Engineer: How does a helical minibinder grip a site where exposed tryptophans and loop backbone lie among charged side chains? The target is a MarR family transcriptional regulator from Bacillaceae.

Target sequence: MPITTRRIYEDPSKDDGLRILVDGIWPRGVSKGKAQLDEWLKSVAPSKELRQWFNHENDKFEEFERLYTKELENDQKKQEGFQTLKEYAQDQKVTILFGSKETTYNHANVLARLLKENR

Starting binder: MSLEEIRARYQEERAEIFAEIRADVNAIKEEARRKATGENAAEVRAEAQEEMRKVHRIYRSPLKQLEAEYERQMEEERRRQQ

Structure prediction before any mutation:
């Protein structure tokens, strides 16, 4: 099934399928009652240390991707979160939501790529 | 980390989540109270109930994740003490 990424600040679409937030902290200014979120998988988010090191510096993205992939492989709670995403994506469309203004070089797109490779 | 420390951290983080839920629910109730003074009171209350259900739903996964991490940490520490 399709896997897409979108900013949570964009209006929900009926074509989104399952809407799953993968940020570790709830995005500012987003109403929980109106977000139309199916699940908040905060455990799958990059560690605070990795996020702070990356600091949205796009020239670091290749290394960020490698390090984040290792976190997903080695951290039990991240492994469980990623497995949950895999199970959803096998049976239905998943839209991975994130808060960052950077729509390309972010952890949501790393997750989406990894899910497409493991199907 | 000791069993006591693991449990205390879990209880603190859990309490923070419920405080967030309570704050969100209270905000919804207050808004509904302001809006329900008139012609659309039943509709306003129904919408507020739906919004409150969604707040609780959003936190189900974080609470399950927190509990699973707590259980893992407790099991690991119990094994270490053997």
């Amino acid at each position: 099934m399709p896997i897409t990424t979108r900013r949570i600040y964009e209006d929900p679409s009926k074509d989104d399928g399952l809407r799953i937030l993968v940020d570790g902290i709830w995005p500012r200014g987003v109403s929980k009652g109106k977000a139309q979120l199916d699940e908040w998988l905060k455990s799958v988010a990059p560690s605070k240390e990795l996020r702070q090191w990356f600091n949205h510096e796009n020239d670091k993205f290749e290394e960020f991707e490698r390090l984040y992939t290792k976190e997903l492989e080695n951290d039990q709670k991240k492994q469980e979160g990623f497995q949950t995403l895999k199970e959803y994506a096998q049976d239905q469309k998943v839209t991975i939501l994130f808060g960052s203004k950077e729509t390309t070089y972010n952890h949501a797109n790393v997750l989406a790529r990894l899910l497409k490779e493991n199907r | 980390m000791s069993l006591e420390e693991i449990r205390a951290r879990y209880q603190e983080e859990r309490a923070e989540i419920f405080a967030e839920i309570r704050a969100d629910v209270n905000a919804i109730k207050e808004e509904a109270r302001r809006k329900a003074t008139g012609e659309n009171a039943a509709e306003v209350r129904a919408e507020a109930q739906e919004e409150m259900r969604k707040v609780h739903r959003i936190y189900r996964s974080p609470l399950k994740q927190l509990e699973a991490e707590y259980e893992r940490q407790m099991e690991e520490e119990r094994r270490r003490q053997q």

Analyst: It has to cover the greasy groups while giving the polar ones partners in place of water. All structures and outcomes here are computed, with no affinity measured.

At the start, the binder's second helix sets I58, Y59 and P62 against the target's W40. Binder D24, E51 and R72 form salt bridges with target K32, K34 and E80, respectively.

Engineer: What does S to R at position 61 do?

Analyst: It is predicted to weaken binding greatly. Binder S61 lies against target E39 and hydrogen bonds to it and to the W40 backbone. Arginine makes a salt bridge with E39 and reaches target L41 and Y88, but gives up the backbone bond, and binder Q65 loses its bond to the target's S43 backbone. A small side chain probably lets the helix sit closer.

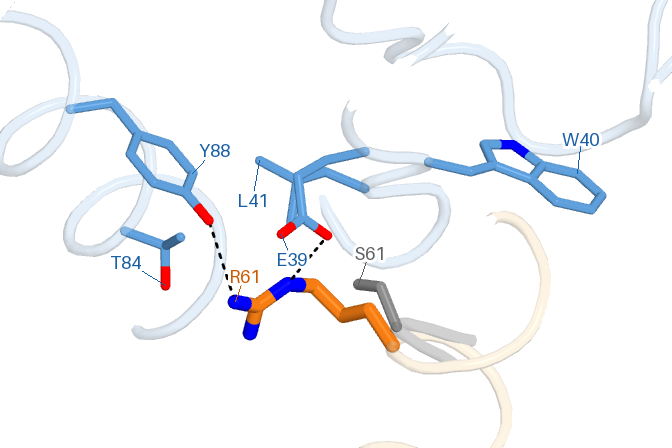
S to R at binder position 61 near target E39, W40, L41 and Y88, with the old side chain gray, the new one orange and target residues blue. Dashes in these pictures mark polar contacts in a single prediction; the description keeps to bonds found in a majority of the models.

Engineer: And Y to V at position 59, with R to Y at position 72?

Analyst: That variant scores below the starting design. Valine still touches target K32, but lacks the tyrosine's hydrogen bond to it and its contact with W40. The new tyrosine at 72 stays against target Q76 but cannot replace the salt bridge with E80. Either loss could be responsible.

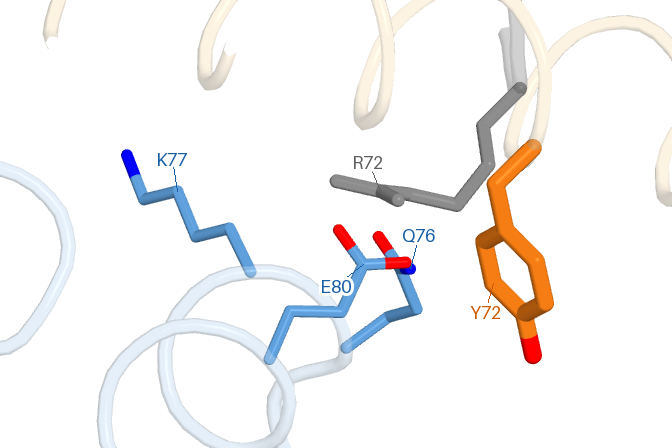
R to Y at binder position 72, with target Q76, K77 and E80.

Engineer: What about K to N at position 54?

Analyst: The modelled interaction gets stronger, and this becomes the running best. The lysine only rests against target G33, whereas asparagine also hydrogen bonds to its backbone. Glycine leaves the backbone accessible, which plausibly suits a short amide.

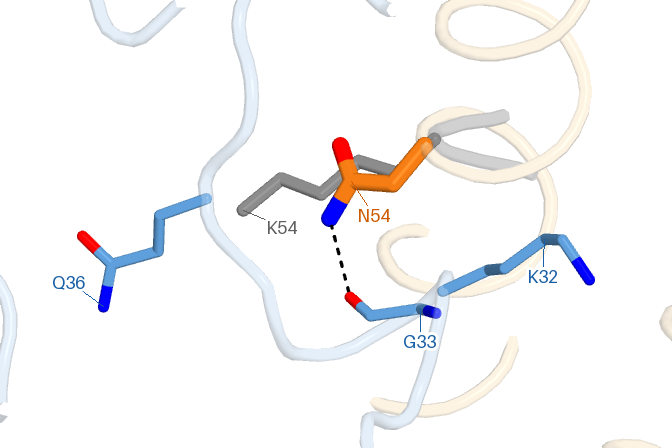
K to N at binder position 54, with target K32, G33 and Q36.

Engineer: Suppose we add I to V at position 58 and P to F at position 62.

Analyst: The pair is predicted to bind much more weakly. Valine keeps the isoleucine's target neighbors, W26, K32, L37 and W40, with less bulk to fill the space. Proline rests on target W40 and K42, but phenylalanine only grazes K42, and binder Y59 also loses W40. Poorer coverage of that tryptophan is a likely cause, though the mutations cannot be separated.

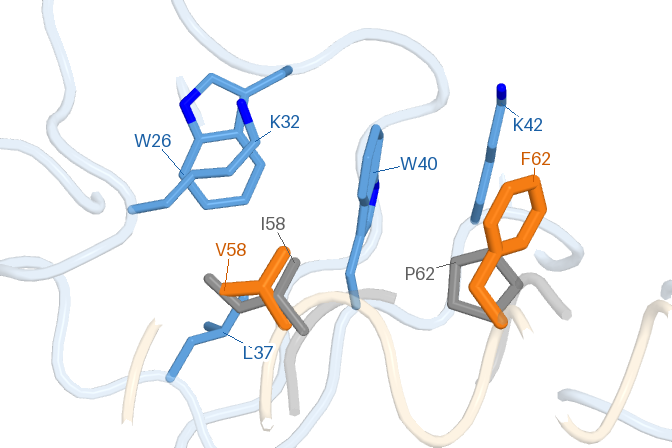
I to V at binder position 58 and P to F at 62, with target W26, K32, L37, W40 and K42.

Engineer: How do V to L at position 25 and Q to T at position 65 fare?

Analyst: They are predicted to improve binding, and both join N54 in the running best. Position 25, in the first helix, has no lasting target contact with either residue. Threonine gives up the glutamine's hydrogen bonds to target S43 and lies against K77, while binder E69 gains a salt bridge with that lysine. The gain may come from this shift or from leucine's effect within the binder.

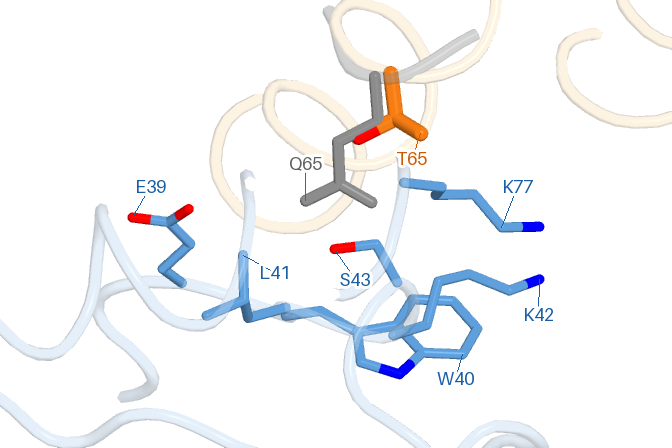
Q to T at binder position 65, with target W40, K42, S43 and K77.

Engineer: What follows from N to S at position 54 and I to E at position 58?

Analyst: The variant scores far below the running best. No reliable bound arrangement emerges, so its contacts are unknown. Putting a carboxylate among target W26, L37 and W40 should be costly, and serine may not reach the G33 backbone as asparagine does.

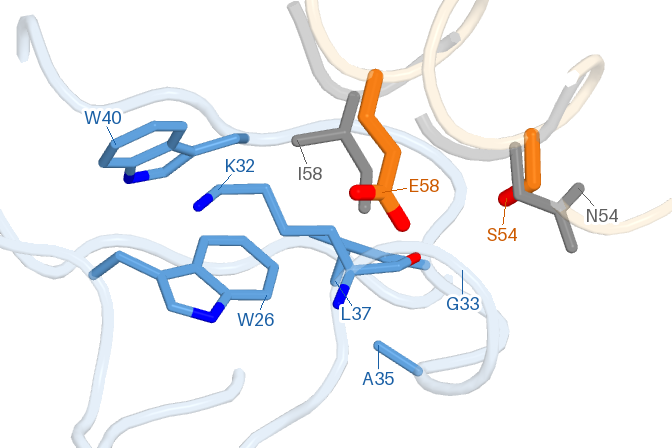
I to E at binder position 58 and N to S at 54, overlaid on the earlier pose with target W26, G33, L37 and W40.

Engineer: And K to R at position 64?

Analyst: Predicted binding is essentially unchanged. Neither side chain engages the target consistently, and the lysine stays.

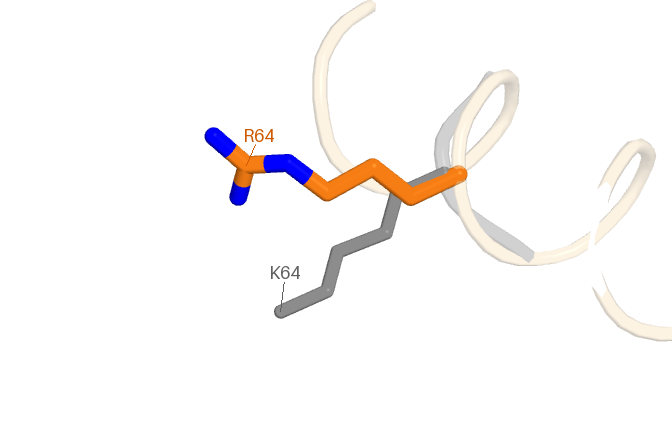
K to R at binder position 64, with no target residue near enough to draw.

Engineer: What about I to L at position 58 with P to L at position 62?

Analyst: Together they are predicted to impair binding severely. L58 keeps target W26, K32 and L37 but trades W40 for E39. L62 retains the proline's partners, yet binder S61 no longer nestles against E39 or bonds to the W40 backbone. Shape seems to matter here as well as hydrophobicity.

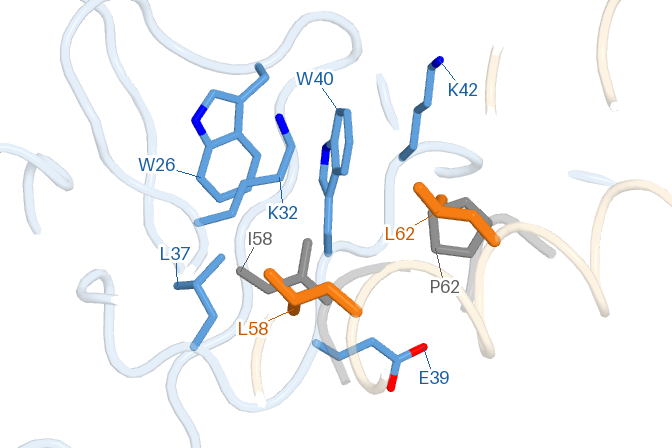
I to L at binder position 58 and P to L at 62, with target W26, L37, E39, W40 and K42.

Engineer: Does E to R at position 76 matter?

Analyst: It scores level with the running best. This binder position lies outside the interface, so the reversed charge finds no partner.

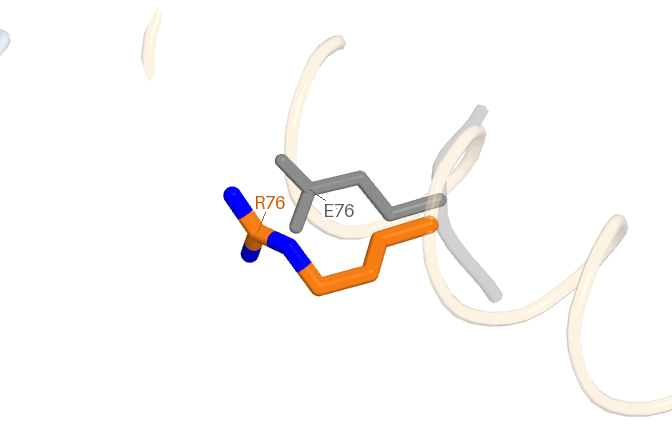
E to R at binder position 76, with no target residue close by.

Engineer: And E to Q at position 50?

Analyst: The modelled interaction holds steady. Neither the acid nor the amide makes a persistent contact with the target.

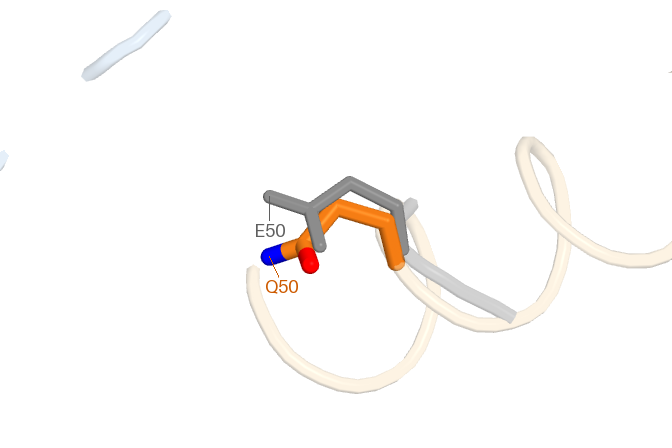
E to Q at binder position 50, with no target residue within drawing range.

Engineer: What if A to E at position 27 accompanies E to R at position 76?

Analyst: The pair leaves predicted binding about where it is. Both positions, one on each binder helix, stay clear of the target.

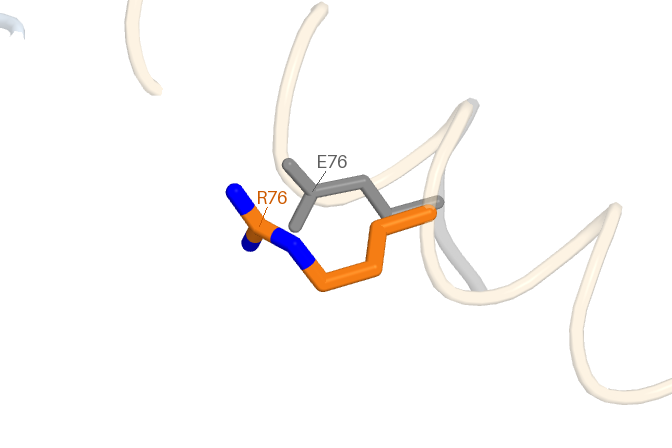
E to R at binder position 76, with no target residue nearby.

Engineer: And A to E at position 27 alone?

Analyst: It scores about the same as the running best. The added acid forms no stable interaction with the target, and none of these neutral mutations is kept.

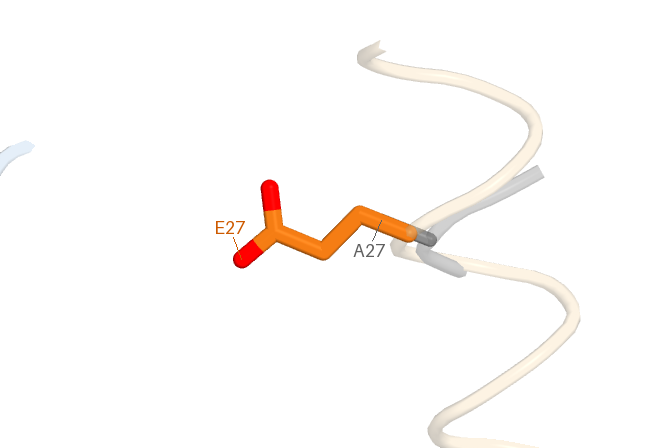
A to E at binder position 27, with no target residue near enough to show.

Engineer: How about I to Q at position 58 and Y to D at position 59?

Analyst: The modelled interaction gets much weaker, with no trustworthy placement of the binder. Both original residues cover target W40 and K32. Polar replacements presumably strip away that hydrophobic cover, although their separate shares are unknown.

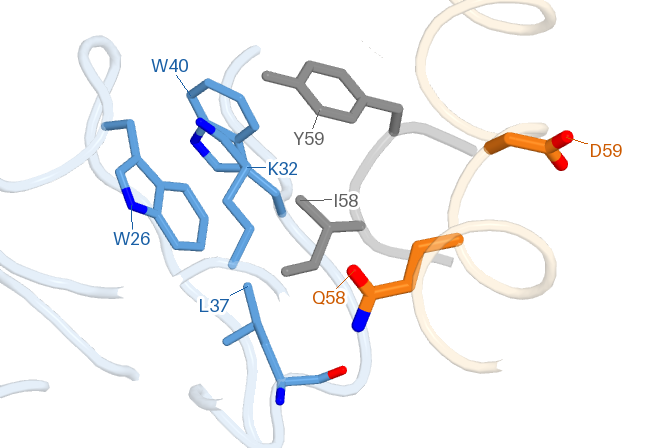
I to Q at binder position 58 and Y to D at 59, overlaid on the earlier pose with target W26, K32, L37 and W40.

Engineer: What does A to E at position 42 do?

Analyst: Predicted binding hardly moves, so the alanine stays. Neither residue holds on to the target. The salt bridge from binder E69 to target K77 disappears, suggesting that it contributes little.

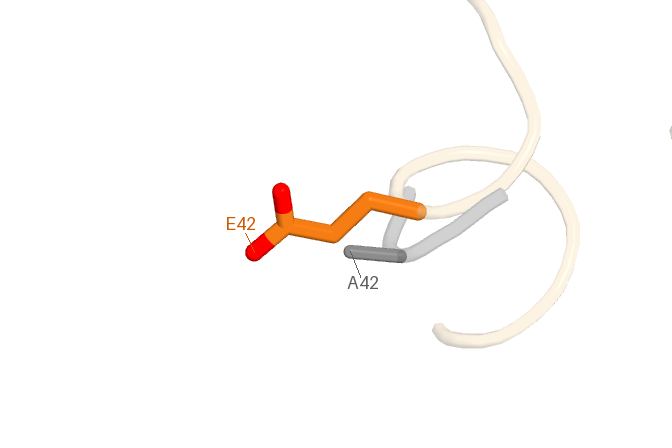
A to E at binder position 42, with no target residue close enough to draw.

Engineer: And E to D at position 51?

Analyst: That variant is predicted to bind far more weakly. Glutamate lies along target G33 and K34 and pairs with the lysine's charge. Aspartate keeps the G33 contact and the salt bridge, but no longer lies along K34. Binder E47 replaces E31 as another partner for K34, and binder T65 loses target K77. The extra methylene apparently supplies a fit that charge alone cannot.

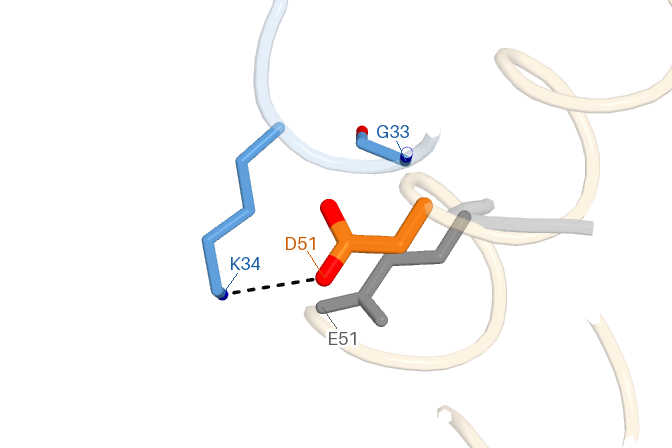
E to D at binder position 51, with target G33 and K34.

Engineer: What about Y to F at position 59?

Analyst: It scores on a par with the running best, which keeps its tyrosine. Phenylalanine loses the hydrogen bond to target K32 but still covers K32 and W40. Binder E20 gains a salt bridge with K32, while E69 loses its own with K77. The ring appears more important than the hydroxyl.

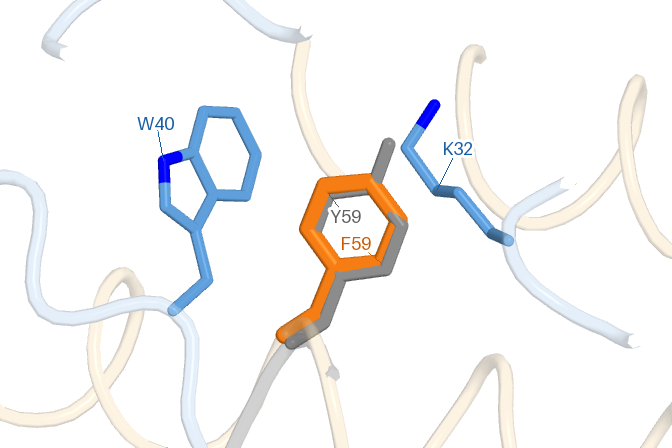
Y to F at binder position 59, with target K32 and W40.

Engineer: Suppose we make E to V at position 51 and S to Y at position 61.

Analyst: They are predicted to weaken binding sharply, and no dependable complex results. Valine cannot pair with target K34, and tyrosine may crowd the loop at E39 and W40 where serine fits. Either could be enough.

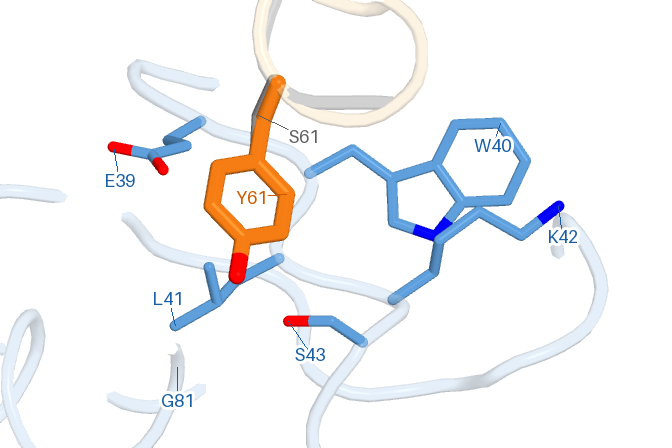
S to Y at binder position 61, overlaid on the earlier pose with target E39, W40, L41 and K42.

Engineer: And Y to K at position 59?

Analyst: It scores far below the running best. The binder adopts a different pose, and the lysine has no settled target partner. It probably suffers both from losing the ring against target W40 and from bringing positive charge toward K32.

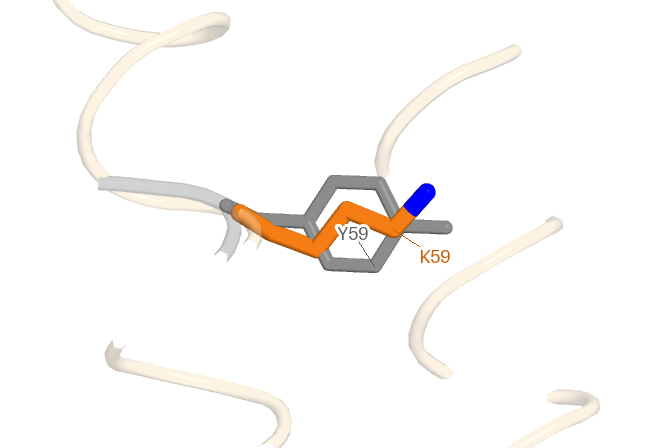
Y to K at binder position 59, with the old binder overlaid on the new pose and no target residue near enough to draw.

Engineer: What about L to F at position 3 with K to R at position 64?

Analyst: The modelled interaction is about as strong as before, and neither mutation is kept. Both positions are off the interface. Binder E69 again loses its salt bridge with target K77 at no evident cost.

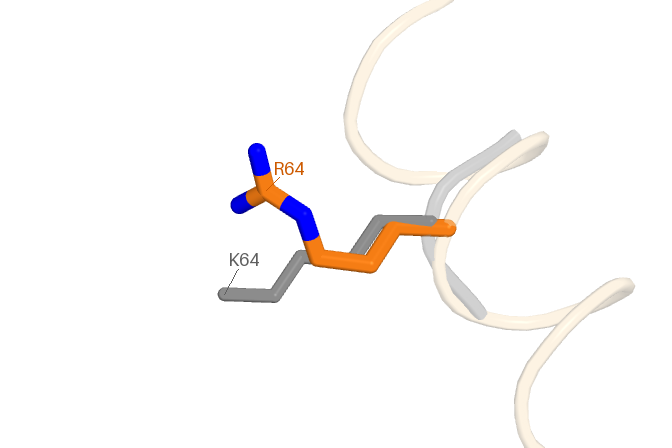
K to R at binder position 64, with no target residue in drawing range.

Engineer: Which design is best overall?

Analyst: The one with V to L at position 25, K to N at position 54 and Q to T at position 65. It is predicted to bind far more tightly than the start, with a confidently modelled interface.

Final binder: MSLEEIRARYQEERAEIFAEIRADLNAIKEEARRKATGENAAEVRAEAQEEMRNVHRIYRSPLKTLEAEYERQMEEERRRQQ

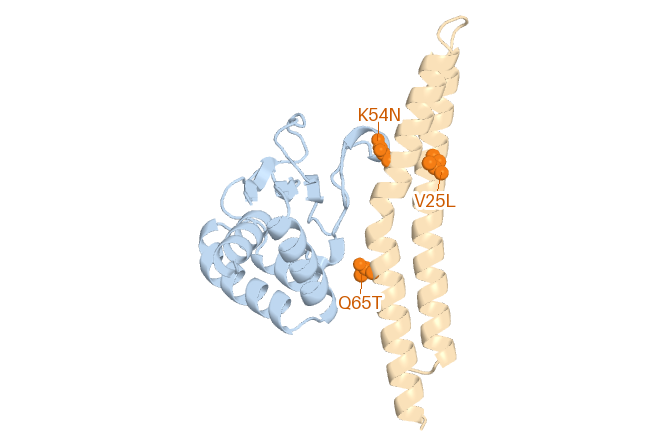
The final complex, with the target pale blue, the binder pale orange and side chains that differ from the start as orange spheres.

Engineer: So what does this target want from a binder?

Analyst: The predictions favor a snug hydrophobic center around target W40: isoleucine at binder position 58, an aromatic ring at 59 and proline at 62, though 58 and 62 change only alongside other mutations. Beside the target backbone, they favor short hydrogen bonders, serine at 61 for W40 and asparagine at 54 for G33. Position 51 needs glutamate's length as well as, presumably, its charge against target K34. Threonine at 65 is favored together with leucine at 25, and the best design retains salt bridges from binder D24, E31 and R72 to target K32, K34 and E80.

They argue against polar or charged replacements at 58 and 59, bulk at 61 or 62, and a shorter acid at 51. The substitutions tried at binder positions 3, 27, 42, 50, 64 and 76 offer no predicted gain.